Client: My target is hydroxymyristoyl-ACP dehydratase from Xanthocytophaga, possibly just one domain of it: MLINNLYTILQFEHQEKIEVSAQINVSHPIFKGHFPSMPILPGVCMVQLVKELIEEVHPHQTLLTHAGNIKFLSVINPEINDKVKVTIEIRNSDTNTITFTSSISQDQTIVFKFTGQLQNI

My starting nanobody is: QVQLQESGGGSVQAGGSLKLSCAASGRTFSRHTIGWFRQAPGQDREFVATINHDGSTNYADSVKGRFTISRDNAKNTGYLQMNSLKPEDTAVYYCAATLVTDATTAGQYHYWGQGTQVTVSS

Predicted structure:
Amino acid sequence: MLINNLYTILQFEHQEKIEVSAQINVSHPIFKGHFPSMPILPGVCMVQLVKELIEEVHPHQTLLTHAGNIKFLSVINPEINDKVKVTIEIRNSDTNTITFTSSISQDQTIVFKFTGQLQNI
Amino acid sequence: QVQLQESGGGSVQAGGSLKLSCAASGRTFSRHTIGWFRQAPGQDREFVATINHDGSTNYADSVKGRFTISRDNAKNTGYLQMNSLKPEDTAVYYCAATLVTDATTAGQYHYWGQGTQVTVSS
Repeated sequence: MLINNLYTILQFEHQEKIEVSAQINVSHPIFKGHFPSMPILPGVCMVQLVKELIEEVHPHQTLLTHAGNIKFLSVINPEINDKVKVTIEIRNSDTNTITFTSSISQDQTIVFKFTGQLQNI
Repeated sequence: QVQLQESGGGSVQAGGSLKLSCAASGRTFSRHTIGWFRQAPGQDREFVATINHDGSTNYADSVKGRFTISRDNAKNTGYLQMNSLKPEDTAVYYCAATLVTDATTAGQYHYWGQGTQVTVSS
């Protein structure tokens, strides 16, 4: 998966919300193709990152069944700033589904918002 | 559910050796840092050793050269080899796991074992 490959965890807290600090691996091969003159973290990687962090506290394999609201508010260039803070709130969790809201920020500026639903498989 | 279970504790004379095991169940921990902590009566929980997902390690100064942490991801198990034991090593030993790399403080760990007693007599 992307954890320990594209990003590493610096801090992990789960009180009311999942709150994570991570470092993006700027040397990851994905940035050669995305994009050669300027590394930009792909949006699909941000979606996968959020999914992986939810699966840490809910240790089941899941399928993203709804990506209801995805907002890319700014690009993440890990050559400029390789640190991100991820906040995830589990809105509802029943036997087979997890509904959540999430955001990714850099220096207290939200760069990505993602609301969705995971289903246990 | 998810569990960490220590084993291998016991009583030993000073200068002796023990090997602790930390068996994990309910999920795989191959992506996690495994840590060992210890707590003597009336003391705070103390960092002993940590091993990252990539096999790199950190040790408390008090155990460097005497203790070796290792892991076997195929068995979902961590180990702490303790050599040249001293009475000061007497404590309950806890294994723990986290996604945080190079985690050397107890507050960074989310999964904890029940502990195993190690007693070193002079």

How does it sit?

Consultant: Every structure and outcome here is computed, not measured. Numbering runs sequentially along each chain, not by an antibody scheme.

In CDR3, the binder's L99 lies against target I3, I9, F12 and E56, V100 against target L10 and Q11, and H110 against target F12. Binder R27, H32 and Y111 all hydrogen-bond to target E56, a helix residue, with R27 adding a salt bridge and touching target P59. Binder R31 meets target I3 and N4, and H53 in CDR2 also touches that N4.

Client: Do R to K at position 31 and V to F at position 100 make a better or worse binder?

Consultant: A far worse one, by prediction. No reliable pose emerges. The phenyl ring may be too bulky beside target L10 and Q11, but the two edits cannot be separated.

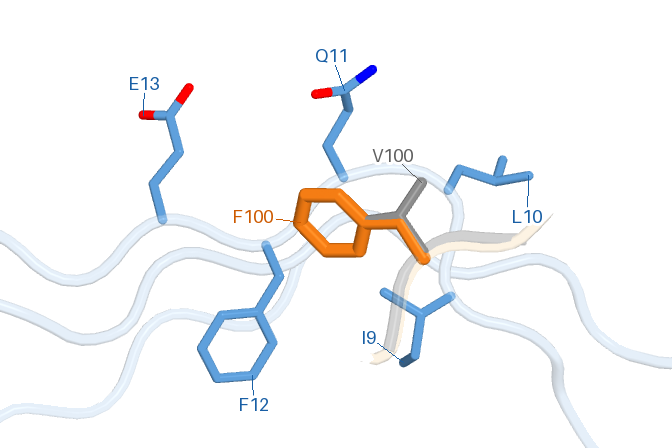
V to F at position 100, overlaid on the earlier pose near target I9 to E13, with the old side chain gray, the new orange and target residues blue. Throughout, dashed lines are the polar contacts of just the one model drawn; a bond that most other predictions lack is treated as absent in the text.

Client: How do V to L at position 100, H to T at 110 and Y to M at 111 alter the interaction?

Consultant: The predicted interaction is diminished, and the pose is uncertain. Methionine lacks the hydroxyl that binder Y111 can offer target E56, which is one possible cause.

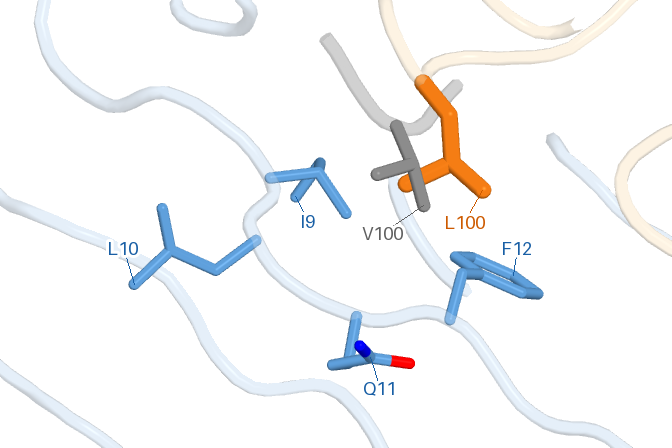
V to L at position 100, near target I9 to F12.

Client: Where does a variant with H to Y at position 53 and H to M at 110 stand?

Consultant: Ahead of the start in the predictions. Binder Y53 touches target N4 as histidine does. M110 keeps target F12 and also reaches E56, while binder R31 gains a salt bridge to that glutamate. Flexible, nonpolar methionine may fit the F12 ring better. Both edits carry forward in the best design so far.

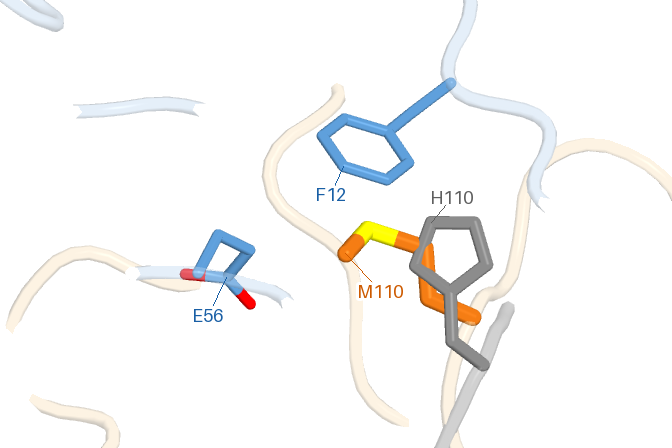
H to M at position 110, with target F12 and E56.

Client: What is the expected effect of H to F at position 32, L to I at 99 and V to I at 100?

Consultant: Much weaker binding is expected, with no dependable pose. Phenylalanine cannot reproduce the hydrogen bond from binder H32 to target E56, though the isoleucines may also contribute.

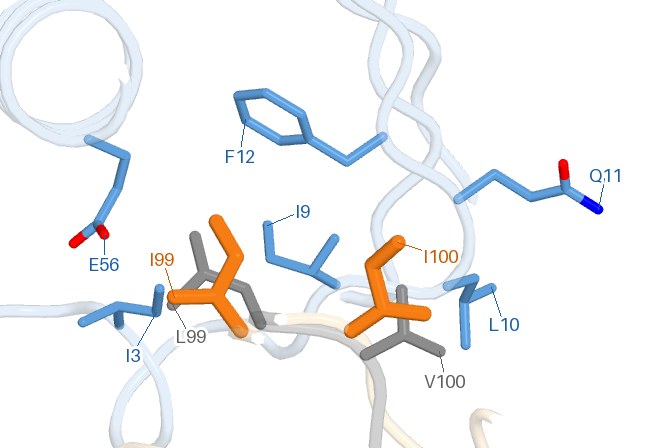
L to I at position 99 and V to I at 100, near target I3, I9 to F12 and E56.

Client: Would R to L at position 31 and S to I at 56 hurt the binder's grip?

Consultant: No, predicted binding holds steady, and neither edit is kept. Binder L31 trades target I3 and the E56 salt bridge for contact with M1, retaining its backbone hydrogen bond to target N4. The salt bridge therefore seems dispensable here. The binder's own position 56 has no lasting contact either way.

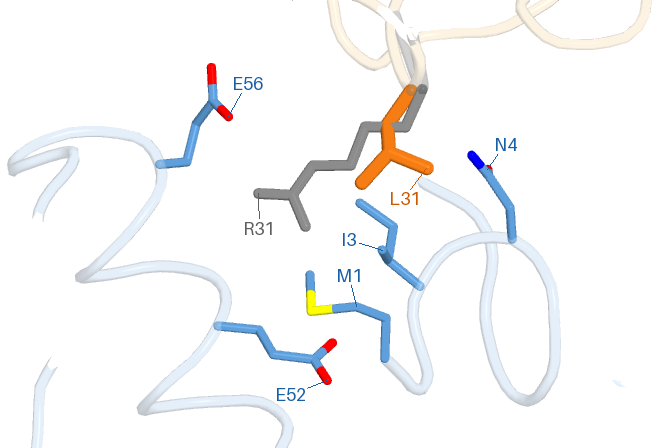
R to L at position 31, near target M1, I3, N4, E52 and E56.

Client: Is the binder better or worse with H to W at position 32 and Y to I at 111?

Consultant: Far worse in the model, which finds no convincing pose. Both original residues hydrogen-bond to target E56. Isoleucine's side chain cannot, and tryptophan may be too large to align properly.

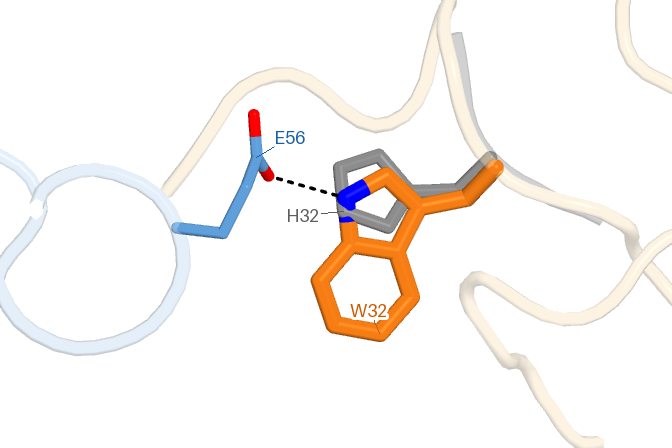
H to W at position 32, beside target E56.

Client: How does the interaction change with H to Y at position 32, L to V at 99 and T to V at 101?

Consultant: It is predicted to be greatly enhanced. Binder Y32 preserves the hydrogen bond to target E56, and the smaller V99 keeps all of leucine's partners. Where T101 only grazes target N4 and I9, V101 rests on target T8 and forms a backbone-to-backbone hydrogen bond with I9. Valine favors extended backbones, which may help CDR3 pair with that strand.

Binder Q1 also gains target P59, R27 the backbone of target E55, and Y53 target T8. No edit can be credited alone, and all three join the best design so far.

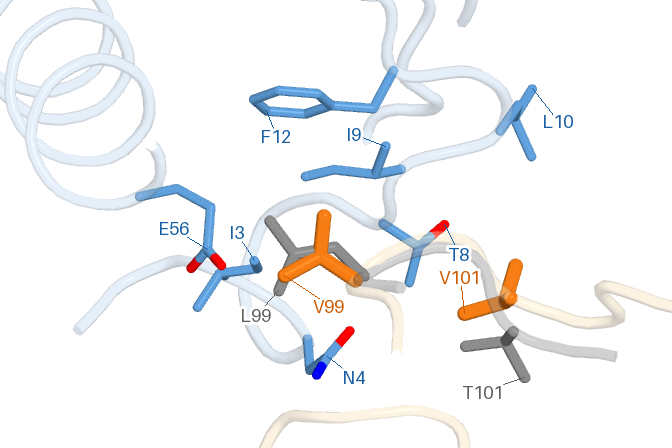
L to V at position 99 and T to V at 101, near target I3, N4, T8 to L10, F12 and E56.

Client: Where do Y to S at position 32 and Y to F at 111 leave it?

Consultant: Far behind the best design so far, as modelled, and without a credible pose. Serine is probably too short to reach target E56, and phenylalanine lacks the hydroxyl, so both tyrosines' bonding is at risk.

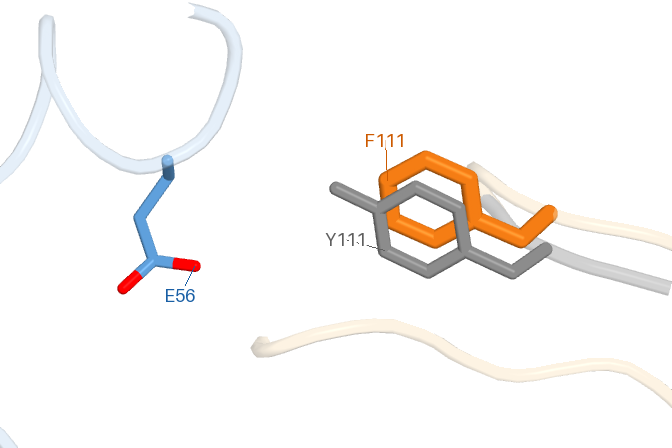
Y to F at position 111, beside target E56.

Client: What should I expect from V to A at position 100 and V to I at 101?

Consultant: Expect weaker binding. Binder V100 covers target L10, Q11 and F12, whereas alanine touches only I9. Binder I101 keeps the backbone bond but moves from target T8 to L10. Reduced coverage of the strand is a plausible cost.

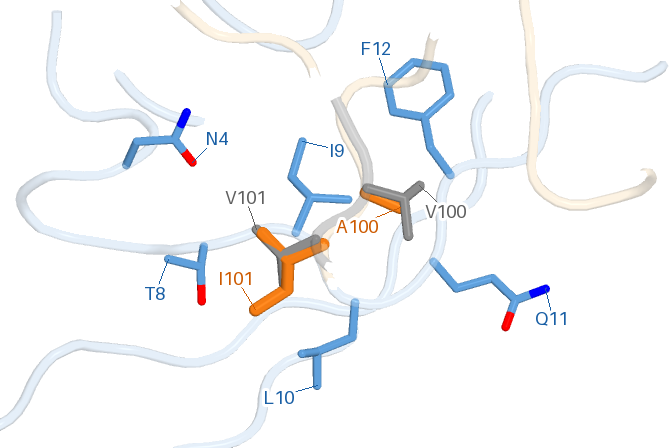
V to A at position 100 and V to I at 101, near target N4 and T8 to F12.

Client: Would I to V at position 34 and Y to H at 53 weaken its hold?

Consultant: No, binding is predicted to stay comparable, and neither is adopted. Binder position 34 makes no consistent contact. H53 keeps target N4 but loses T8, suggesting that tyrosine's extra reach matters little here.

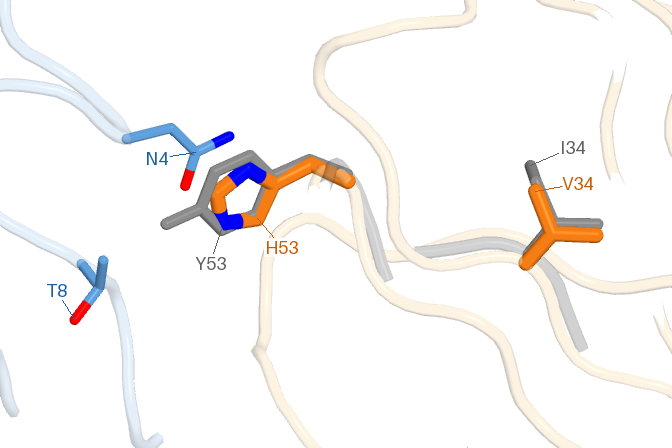
Y to H at position 53 and I to V at 34, with target N4 and T8.

Client: Do R to L at position 27, Y to Q at 53 and V to I at 101 give a better or worse binder?

Consultant: A worse one, by prediction, and the pose shifts. Binder L27 loses arginine's bonds to the backbone of target E55 and E56, Q53 loses contact, and I101 leaves target T8 and I9 for N4. New backbone bonds, from binder V99 to target N4 and G107 to target F12, apparently fail to compensate.

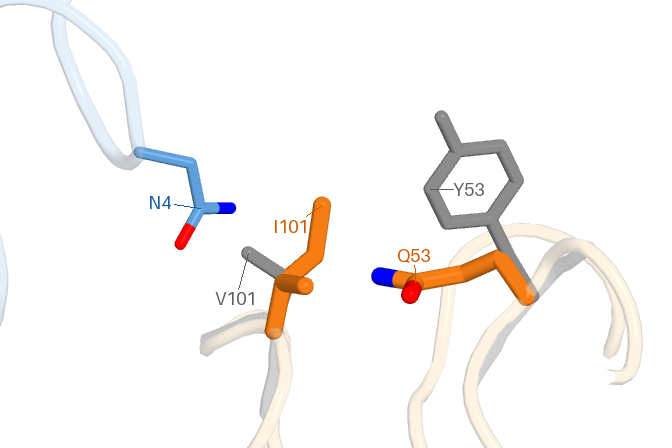
V to I at position 101 and Y to Q at 53 near target N4, with the old binder overlaid on the new pose.

Client: How do R to G at position 27 and Y to E at 32 affect the interaction?

Consultant: It is sharply diminished in the prediction, with no settled pose. Glycine removes the side chain bonding to the target helix, and glutamate likely repels target E56.

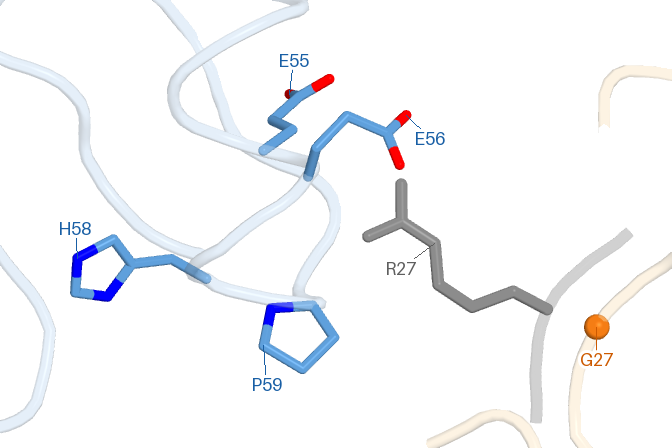
R to G at position 27, near target E55, E56, H58 and P59.

Client: Where does the variant with R to K at position 27, R to Y at 31 and Y to W at 32 rank?

Consultant: Far behind the best design so far, computationally, with no trustworthy pose. All three original residues engage target E56. Lysine keeps the charge but offers fewer hydrogen-bonding options, and the new rings may crowd the site.

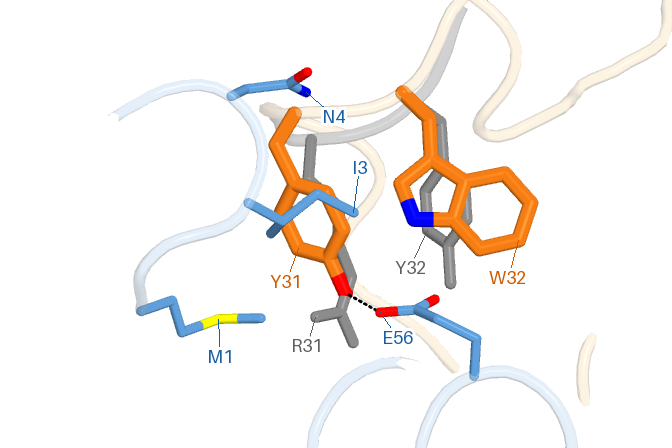
R to Y at position 31 and Y to W at 32, near target M1, I3, N4 and E56.

Client: What is expected of R to Y at position 31, Y to L at 53 and V to A at 99?

Consultant: A large expected drop in binding, and no clear pose. Alanine may underfill the space between target I3, I9 and F12, although binder Y31, which also appears in the previous variant, is another suspect.

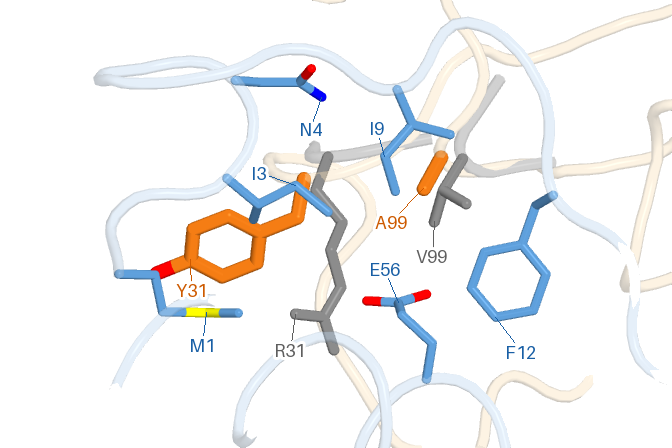
V to A at position 99 and R to Y at 31, near target M1, I3, N4, I9, F12 and E56.

Client: Would I to V at position 34, V to L at 99 and M to L at 110 loosen the grip?

Consultant: Yes, predicted binding weakens. Binder V34 stays out of contact and L99 keeps valine's partners, but L110 touches only target F12, losing E56. Binder Y111 loses its bond to that glutamate's backbone, and Q1 leaves target P59. The leucines may seat CDR3 less snugly.

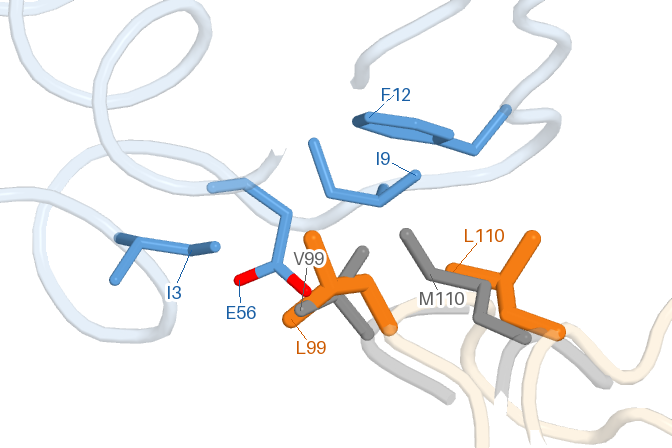
V to L at position 99 and M to L at 110, near target I3, I9, F12 and E56.

Client: Is it a better or worse binder with Y to D at position 53, V to T at 101 and Y to F at 111?

Consultant: Worse, as modelled, with a shifted pose. Binder D53 loses contact, and T101 bonds to target N4 instead of I9. F111 only brushes target E56, and binder Y32 loses its hydrogen bond there too. Losing those polar anchors probably contributes.

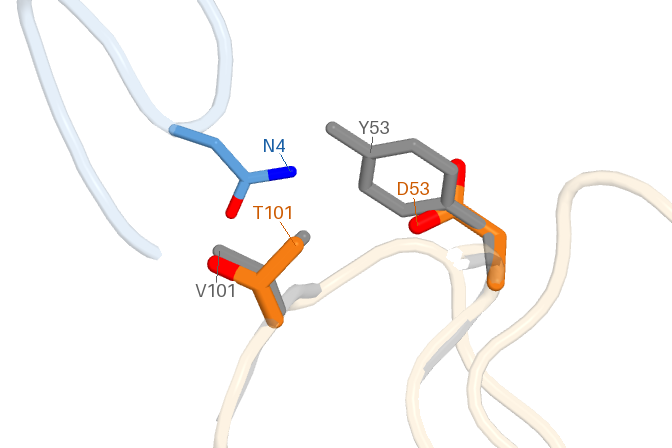
V to T at position 101 and Y to D at 53 near target N4, with the old binder overlaid on the new pose.

Client: How do R to Q at position 31 and V to I at 100 alter the interaction?

Consultant: It is predicted to be greatly diminished. Binder Q31 swaps the salt bridge to target E56 for another hydrogen bond to N4, while I100 keeps valine's partners. The contacts don't explain so large a drop, since the L31 variant loses that bridge at no apparent cost.

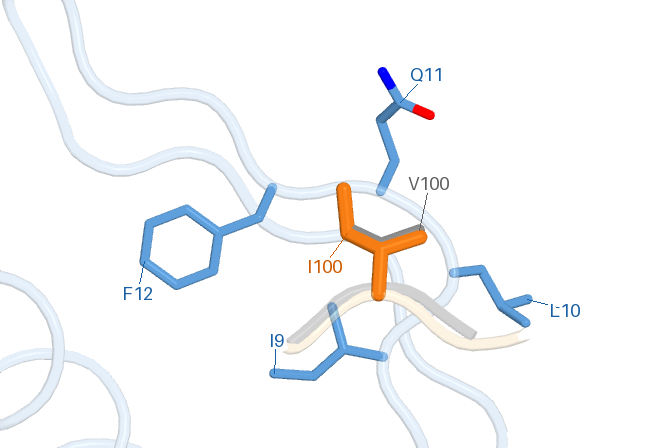
V to I at position 100, near target I9 to F12.

Client: Which design is best overall?

Consultant: The one carrying Y32, Y53, V99, V101 and M110. Its predicted binding is far better than the start's, though the modelled interface is only moderately certain. Its sequence is: QVQLQESGGGSVQAGGSLKLSCAASGRTFSRYTIGWFRQAPGQDREFVATINYDGSTNYADSVKGRFTISRDNAKNTGYLQMNSLKPEDTAVYYCAATVVVDATTAGQYMYWGQGTQVTVSS

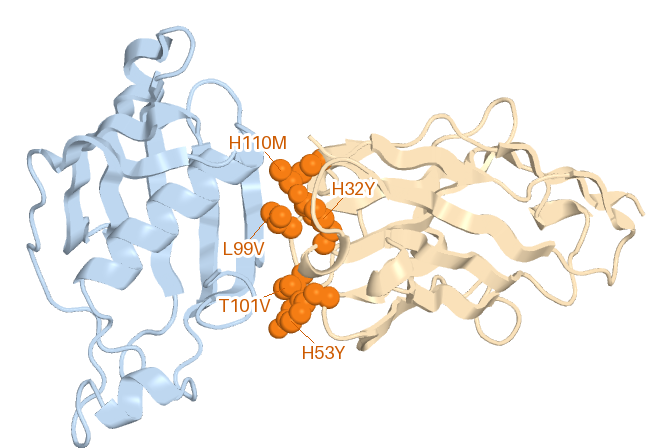
The whole final complex, with the target pale blue, the binder pale orange and side chains that differ from the start as orange spheres.

Client: What does this target want from a binder?

Consultant: The predictions favor two anchors. Around target E55 and E56, they favor hydrogen-bond donors with enough reach: binder R27, Y32 and Y111. Along target T8 to F12, they favor compact nonpolar valines at binder positions 99 to 101, with backbone pairing to target I9 and flexible M110 beside target F12.

Near target N4, binder position 53 accepts tyrosine or histidine, and position 31 arginine or leucine. Variants that strip donors from target E56, put an acid or tryptophan at binder position 32, or resize the valines all fare worse in the predictions. Those edits come in combinations, so each individual warning remains an inference.